The surface covered by this nanobody consists of a strand near the start of the target, an archaeal SRPBCC family protein from Halobacteria, together with a neighbouring helix and a few outlying residues. It mixes charged and polar side chains with hydrophobic ones.

Target sequence: MLIDDALPTFDVTQIRHVVVDAPPDATYRAVMDIDFMQMGAAVRVLNELRALPERIRTLARGERWDGMPAAVTLGDLFESTGYVVLGERESDEFVFGAVGKFWKPDIEWVDIAPDGFTTFDRPGYAKLAIGFSVRPYGTDRTLLSYEARTATTDPGARRRFRRYWTLIGPFAGYLMQQALGHIKAEAEEYRIPVR

Starting nanobody: QVQLVESGGGLVQAGGSLRLSCAASGSLFGVILMGWYRQAPGKQRELVAAILFDGKIIYADSVKGRFTLSRDNAKNTVYLQMNSLKPEDTAVYYCNVGSVGDYWGQGTQVTVSS

Computed backbone of the complex, before any changes:
């Protein structure tokens, strides 16, 4: 799998699955079309909570808070953050990732090229790889899988990440299960098996 | 806090059987996934079998018809019955409980000799 090429060694992993009543191609298109802000009220509330430290700082400066964006697609994610595509096999696998200090309220991103991700080893950081895969599952169904891997670049970063992950990890896993449910629903709307 | 205790691994000849157990203790809030994964040396970690949120049980194609996943809710235990074992089934087997948090066992070695 492409995620093994991107981040073969890691400190923590999170895996989720869903069976989708649609072919792998339709399911893959739904993965690529995901909008993180349209996946339900719980996702919106969590995103507002993550924005809360920045909102407090903005208001304390007497500045206007602009709010959360109306939509966050994969394209928006890659344009506005340190996330980069690490690999893709059309209708099979899609892997992206980032390097940063994710435990900070304002995430400190490292600007990396995709081919620099695997070998990145500068102390004080975490490396995050996220993969989606689609596999045939019986007749005209798909096993959609999500995996998130995190490695840290030194013991200090590992302690900071573990503290952060104890608080955030449960919510991240729950959110990704909700995201898989949304992707399933969209893919099944695309399902026209007679083509 | 959740603790997972895996047992039942070991050495077995091809065609033999093993039963893996994963006993979960502690607070299990919002369970979404309970299952088994395996990793052979130099290979990727792969799904073996899981019970999904909706109660659906999934199996990897390589183990369908040979492996059976079951759960004892009274004991908070999942079992993996592995029959007709092949050398290709040799791996470290990991129990996973996906809930509000993710919990992994330490792994149990299964070795299938020819």
């Amino acid at each position: 799998m492409l995620i093994d090429d991107a981040l073969p060694t890691f400190d923590v992993t999170q895996i989720r699955h869903v069976v989708v009543d649609a072919p792998p191609d339709a399911t893959y298109r739904a993965v690529m079309d995901i909008d993180f802000m349209q996946m339900g009220a719980a996702v919106r509330v969590l995103n507002e909570l993550r924005a809360l430290p920045e909102r407090i700082r903005t208001l304390a400066r007497g500045e206007r808070w602009d709010g959360m964006p109306a939509a966050v697609t994969l394209g928006d994610l890659f344009e506005s953050t340190g996330y980069v595509v690490l690999g893709e096999r059309e209708s099979d696998e899609f892997v992206f990732g980032a390097v940063g200090k994710f435990w900070k309220p304002d995430i400190e991103w490292v600007d990396i090229a995709p081919d620099g991700f695997t070998t990145f080893d500068r102390p004080g950081y975490a490396k995050l790889a996220i993969g989606f895969s689609v596999r045939p599952y019986g007749t005209d169904r798909t096993l959609l899988s999500y995996e998130a891997r995190t490695a840290t670049t030194d013991p200090g970063a590992r302690r900071r990440f573990r503290r952060y992950w104890t608080l955030i990890g449960p919510f991240a896993g729950y959110l990704m299960q909700q995201a898989l449910g949304h992707i399933k629903a969209e893919a099944e709307e695309y399902r026209i098996p007679v083509r | 806090q959740v603790q997972l205790v895996e047992s039942g691994g070991g050495l077995v000849q091809a065609g033999g059987s093993l039963r893996l157990s994963c006993a979960a203790s502690g607070s299990l809030f919002g369970v979404i996934l309970m299952g088994w994964y395996r990793q052979a040396p130099g290979k990727q970690r792969e799904l073996v079998a899981a019970i999904l949120f909706d109660g659906k049980i999934i199996y990897a194609d390589s183990v369908k018809g040979r492996f059976t996943l079951s759960r004892d809710n009274a004991k908070n235990t999942v079992y993996l019955q592995m029959n007709s074992l092949k050398p290709e089934d040799t791996a470290v087997y990991y129990c996973n409980v996906g809930s509000v948090g993710d919990y992994w066992g330490q792994g149990t070695q299964v070795t299938v000799s020819s």

Every structure and outcome here was computed, and none was measured in an experiment. Residues are numbered sequentially along each chain, without an antibody numbering scheme.

At the outset, the binder's CDR2 lay against the target's H17, V19, Y137 and L143, while CDR3 met Q14, R16 and P170, and CDR1 reached Q177. The binder's framework also touched the target's M1, D4, I15 and H17. Each round made replacements in the reference, the best design so far, beginning with this one.

## Round 1: positions 33, 58 and 98

The binder received L to I at position 33, I to F at position 58 and G to A at position 98. Predicted affinity decreased sharply, and the starting design remained the reference. I58 in CDR2 had packed against the target's H17, Y137 and L143, whereas the other two residues only grazed the strand. No reliable pose emerged, so the responsible replacement is unknown.

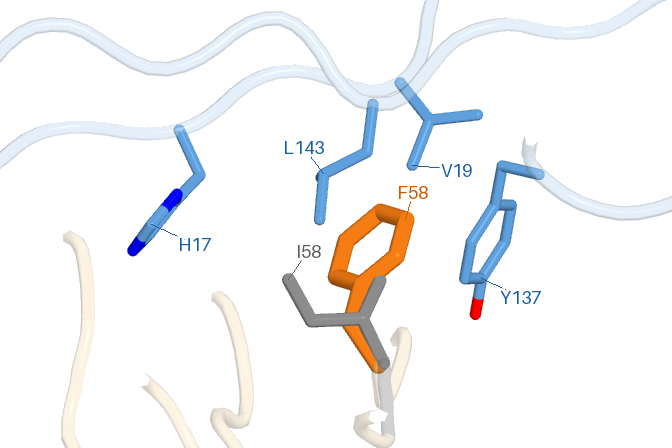
I to F at position 58, laid onto the earlier pose near the target's H17, V19, Y137 and L143, with the old side chain gray, the new one orange and target residues blue. Throughout, dashed lines are the polar contacts of just the one model drawn; the text counts only contacts that most of the models share.

## Round 2: positions 32 and 52

With I to T at position 32 and L to Q at position 52, predicted affinity increased, and this design became the reference. The smaller T32 in CDR1 gave up packing on the target's Q177, and the polar Q52 in CDR2 only brushed H17, V18 and V19. The pose shifted, however, bringing the binder's L47 onto the target's L143 and its I58 onto V18 and V19. That hydrophobic packing may explain the gain.

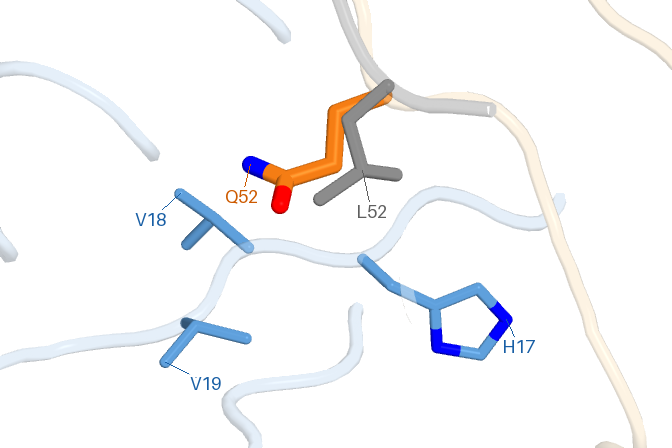
L to Q at position 52, beside the target's H17, V18 and V19.

## Round 3: positions 52 and 53

Q to S at position 52 and F to L at position 53 brought a large decrease in predicted affinity, and neither was kept. The binder's F53 had rested against the target's Q177. Shrinking two adjacent CDR2 side chains may have removed support, but the variant had no dependable pose in which to check.

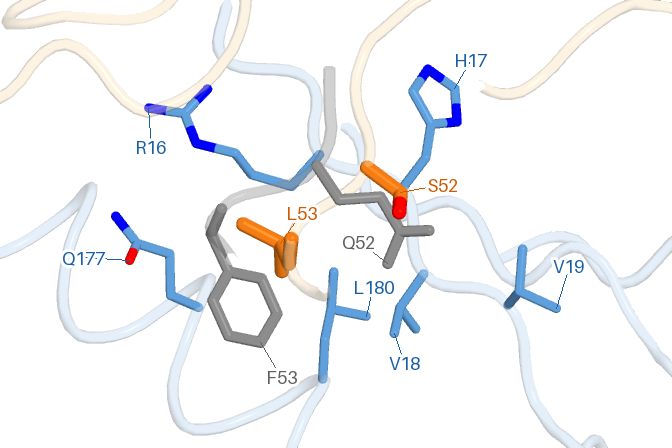
Q to S at position 52 and F to L at position 53, near the target's R16, H17, V18, V19 and Q177.

## Round 4: positions 33 and 102

This round paired L to S at position 33 with D to Y at position 102. Predicted affinity decreased steeply, leaving the reference unchanged. Both original residues had engaged the target's R16, L33 by packing and D102 in CDR3 through a salt bridge. Serine offers little packing surface and tyrosine lacks the charge, so either could have contributed. The pose was unresolved.

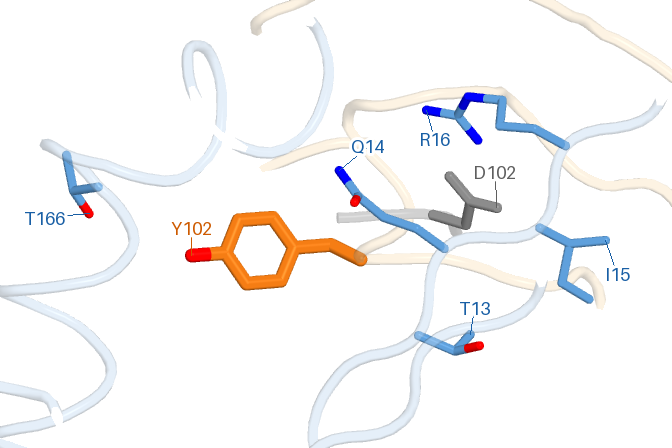
D to Y at position 102, laid onto the earlier pose by the target's T13, Q14, I15 and R16.

## Round 5: positions 52, 100 and 101

Q to I at position 52, V to A at position 100 and G to L at position 101 increased predicted affinity, and all three entered the reference. I52 packed against the target's H17, whose flat ring offers a surface for a hydrophobic side chain. In CDR3, A100 kept the contact with the target's P170 but lost V100's backbone hydrogen bonds, and L101 merely grazed W165. Elsewhere, the binder's T32 gained a hydrogen bond to the target's R16, and its Q44 one to D4. No single replacement can take the credit.

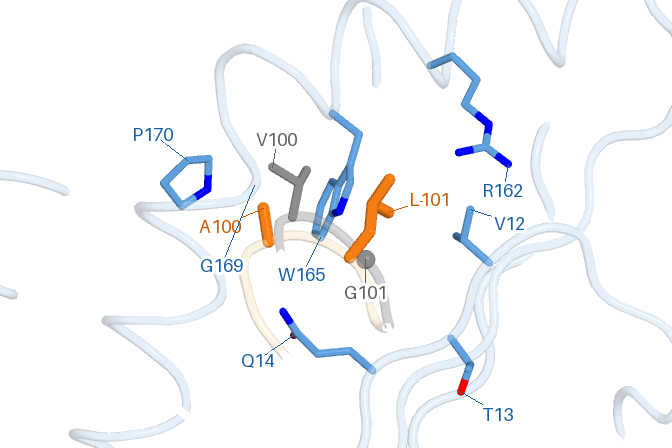
V to A at position 100 and G to L at position 101, near the target's Q14, W165, G169 and P170.

## Round 6: position 98

On its own, G to E at position 98 greatly decreased predicted affinity and was dropped. The CDR3 glycine had scarcely touched the target's R16, whereas glutamate packed against it and formed a salt bridge. Those attractive contacts do not explain the loss. The loop may need glycine's small size or backbone flexibility.

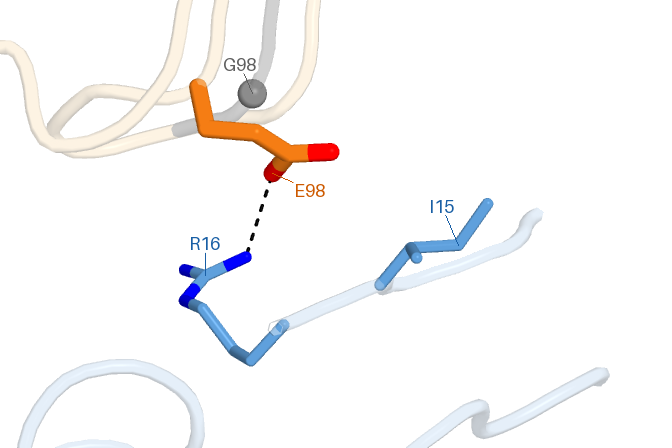
G to E at position 98, beside the target's I15 and R16.

## Round 7: positions 52, 98 and 101

Next came I to L at position 52, G to R at position 98 and L to G at position 101. Predicted affinity decreased heavily, and the reference stayed. The binder took a different pose, with R98 forming a salt bridge to the target's E147 but lying near the like-charged R135. L52 barely reached the target's H17, and G101 made no lasting contact. A long side chain at 98 may not fit the earlier pose.

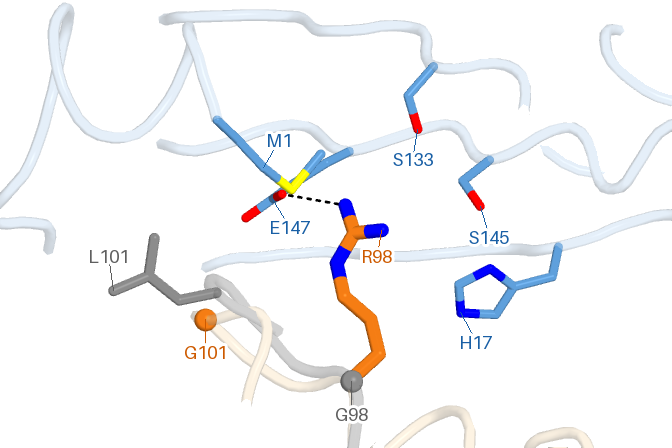
G to R at position 98 and L to G at position 101, with the old binder laid onto the new pose near the target's M1, H17 and E147.

## Round 8: positions 32 and 98

T to I at position 32 with G to L at position 98 caused a large decrease in predicted affinity, so both were discarded. Isoleucine cannot make T32's side-chain hydrogen bond to the target's R16, and leucine added bulk beside the same arginine. Without a credible pose, both explanations remain tentative.

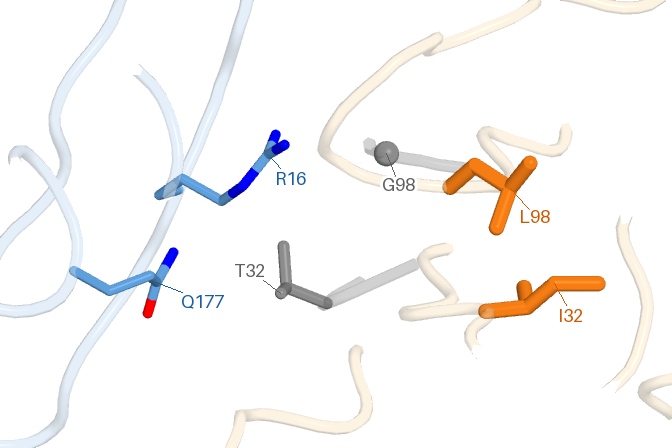
T to I at position 32 and G to L at position 98, laid onto the earlier pose near the target's R16 and Q177.

## Round 9: positions 32 and 101

After T to A at position 32 and L to M at position 101, predicted affinity was essentially unchanged, and the reference was retained. A32 lost the hydrogen bond to the target's R16, while M101 packed against V12. Either that bond mattered little or the new packing compensated.

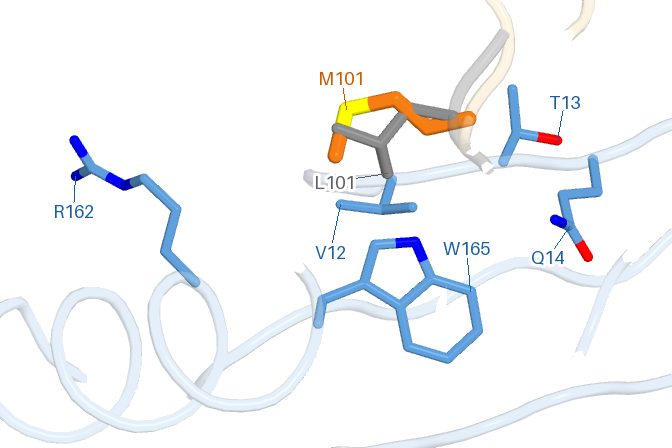
L to M at position 101, near the target's V12, T13, Q14 and W165.

## Round 10: positions 52, 53 and 100

The replacements were I to P at position 52, F to L at position 53 and A to Q at position 100. Predicted affinity decreased, and none was carried forward. Q100 still met the target's P170, but P52 only skimmed H17, and L53 kept Q177 while losing V18. Thinner CDR2 packing is a plausible cause. The binder's K64 also approached the target's like-charged R141.

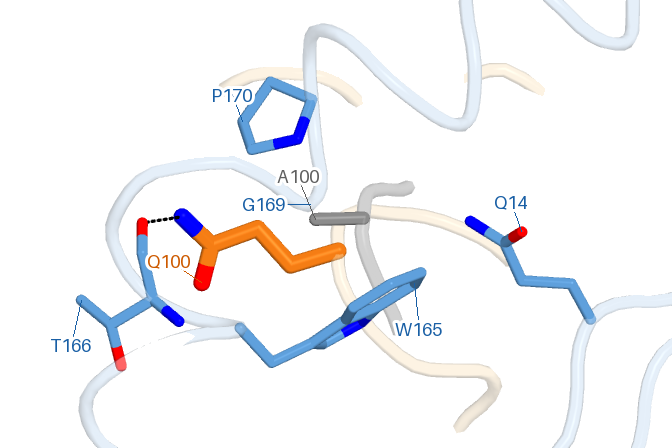
A to Q at position 100, near the target's W165, T166, G169 and P170.

## Round 11: positions 33 and 52

Combining L to G at position 33 with I to L at position 52 decreased predicted affinity, so the reference stood. L52 still packed on the target's H17, but G33 lost leucine's light contacts with I15, R16 and H17, and the binder's F53 left the target's V18. L33 may help seat the surrounding loops.

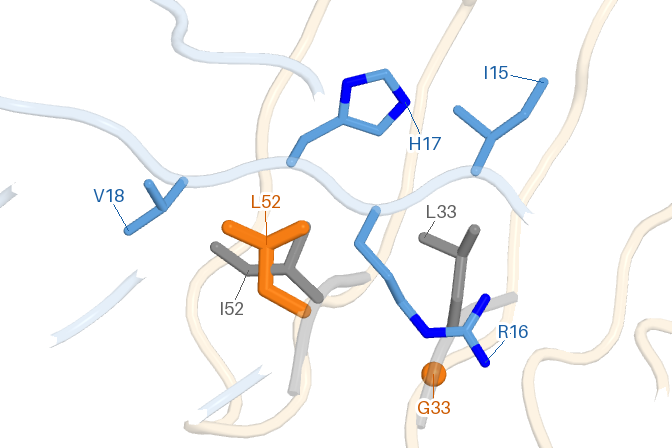
L to G at position 33 and I to L at position 52, along the target's I15, R16, H17 and V18.

## Round 12: positions 33, 52 and 99

L to F at position 33, I to V at position 52 and S to R at position 99 decreased predicted affinity substantially, and all were dropped. The backbone of the binder's S99 had hydrogen bonded to the target's R16. A second positive charge there, or a bulky ring at 33, could be disruptive, though no trustworthy pose was available.

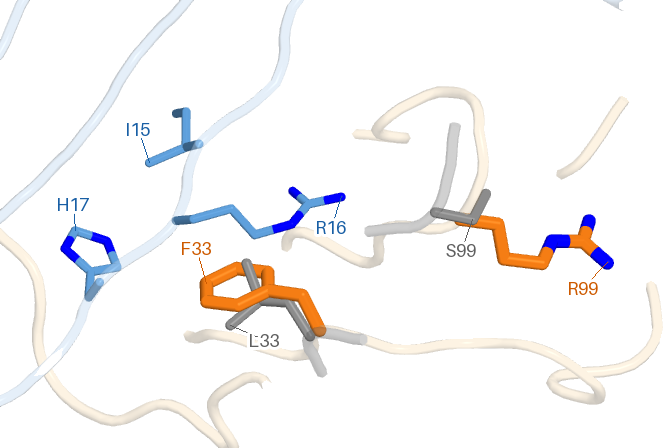
L to F at position 33 and S to R at position 99, by the target's I15, R16 and H17.

## Round 13: position 32

Tested alone, T to I at position 32 produced a steep decrease in predicted affinity and was not kept. It exchanged the hydrogen bond to the target's R16 for packing. Since alanine had been tolerated in round 9, the missing bond is probably not the whole explanation. Isoleucine, though present at the start, may fit poorly alongside the later replacements.

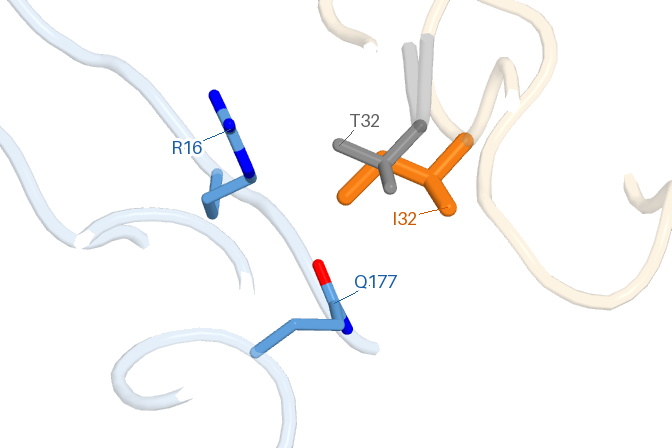
T to I at position 32, between the target's R16 and Q177.

## Round 14: positions 32 and 101

When T to I at position 32 was joined by L to R at position 101, predicted affinity decreased sharply, and the reference held. L101 had lightly touched the target's W165, and the new design could not be placed reliably. I32 was already costly alone, so this says little about R101.

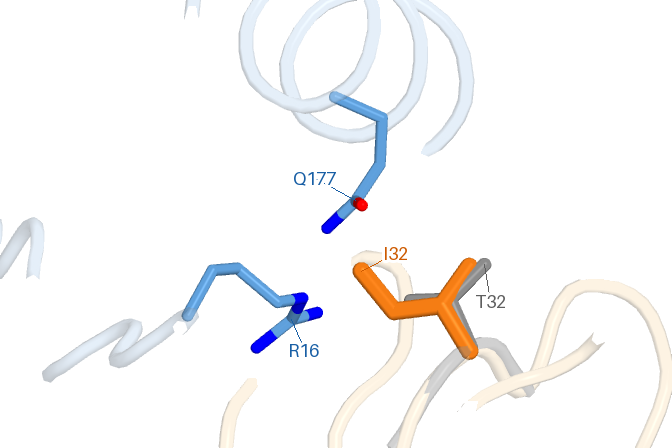
T to I at position 32, laid onto the earlier pose near the target's R16 and Q177.

## Round 15: position 102

A single replacement, D to F at position 102, gave a large decrease in predicted affinity and was discarded. Aspartate had packed on the target's Q14, hydrogen bonded to the I15 backbone and paired with R16. Phenylalanine has neither the charge nor the polar atoms, and no convincing pose remained. This suggests that D102 is an anchor.

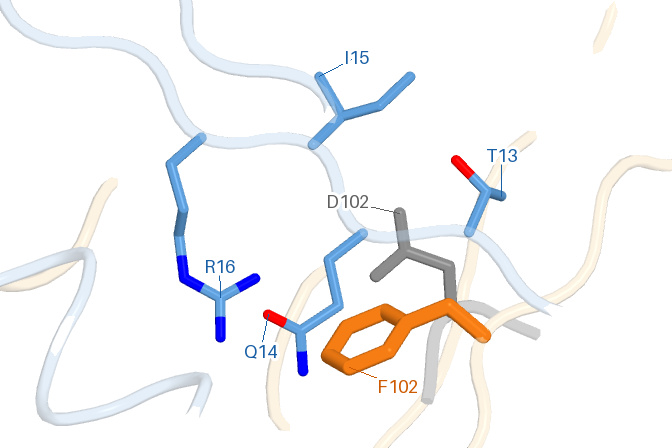
D to F at position 102, beside the target's T13, Q14, I15 and R16.

## Round 16: positions 52, 101 and 102

I to T at position 52, L to Y at position 101 and D to T at position 102 greatly decreased predicted affinity, leaving the reference in place. Y101 packed on the target's V12 and W165, and T102 hydrogen bonded to the backbone of T13 and I15. However, the salt bridge to R16 vanished and T52 only brushed H17. Neutral hydrogen bonds may be a poor substitute for the charge pair.

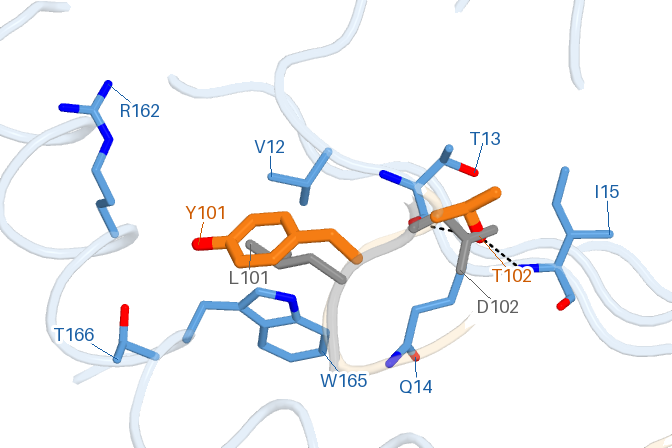
L to Y at position 101 and D to T at position 102, near the target's V12, T13, I15 and W165.

## Round 17: position 32

T to Y at position 32 increased predicted affinity, giving a new reference. In place of threonine's hydrogen bond, tyrosine packed against both R16 on the target's strand and Q177 on its helix. The binder's L33 also settled onto the target's H17. A flat aromatic ring can lie along arginine and glutamine side chains, which may be why it succeeded where isoleucine had not.

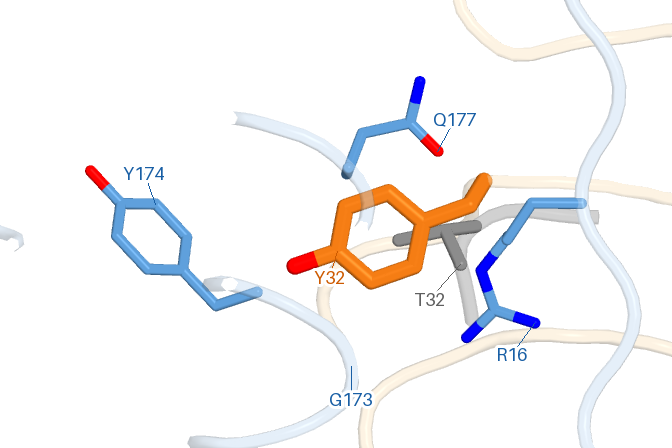
T to Y at position 32, among the target's R16, G173, Y174 and Q177.

## Round 18: positions 53 and 98

With F to S at position 53 and G to E at position 98, predicted affinity decreased by a wide margin, and neither was adopted. S53 traded packing on the target's Q177 for a hydrogen bond. E98 formed a salt bridge with R16 and bonded to the I15 backbone. Glutamate had been costly alone in round 6, so serine's share is unclear.

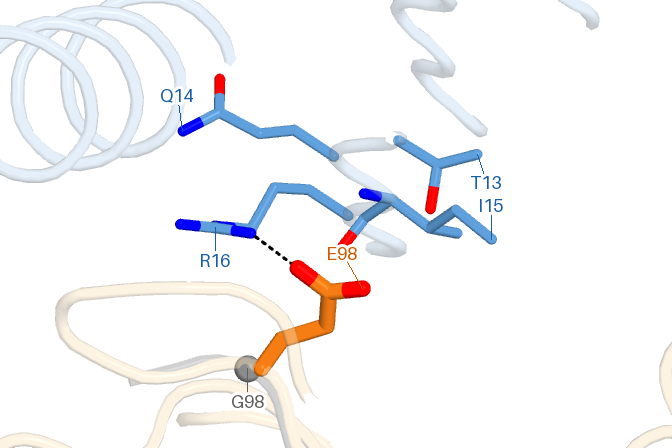
F to S at position 53 and G to E at position 98, with the target's T13, Q14, I15 and R16.

## What the target wants

The best design came from round 17 and differed from the start by Y32, I52, A100 and L101. Its predicted affinity was far higher, although its modelled interface was only moderately certain.

Final nanobody: QVQLVESGGGLVQAGGSLRLSCAASGSLFGVYLMGWYRQAPGKQRELVAAIIFDGKIIYADSVKGRFTLSRDNAKNTVYLQMNSLKPEDTAVYYCNVGSALDYWGQGTQVTVSS

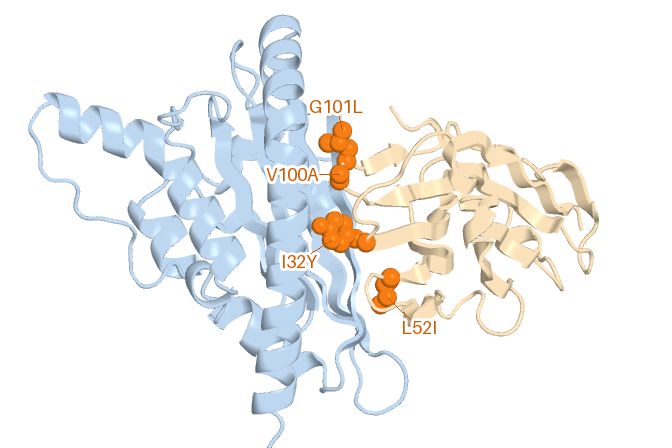
The whole final complex, with the target pale blue, the binder pale orange and the side chains that differ from the start as orange spheres.

The predictions favor a binder that surrounds the target's R16, with negatively charged D102 forming a salt bridge and aromatic Y32 spanning R16 and Q177. They also favor hydrophobic cover for the target's H17 from L33, I52 and I58, with F53 against Q177 and A100 and L101 against P170, though none of these was tested alone. The unaltered framework residues Y37, Q44 and W104 held the target's strand and N-terminus.

The predictions argue against removing the charge at binder position 102, returning isoleucine to position 32, or replacing G98. Every design with a side chain at 98 fared much worse, even when it gained a salt bridge.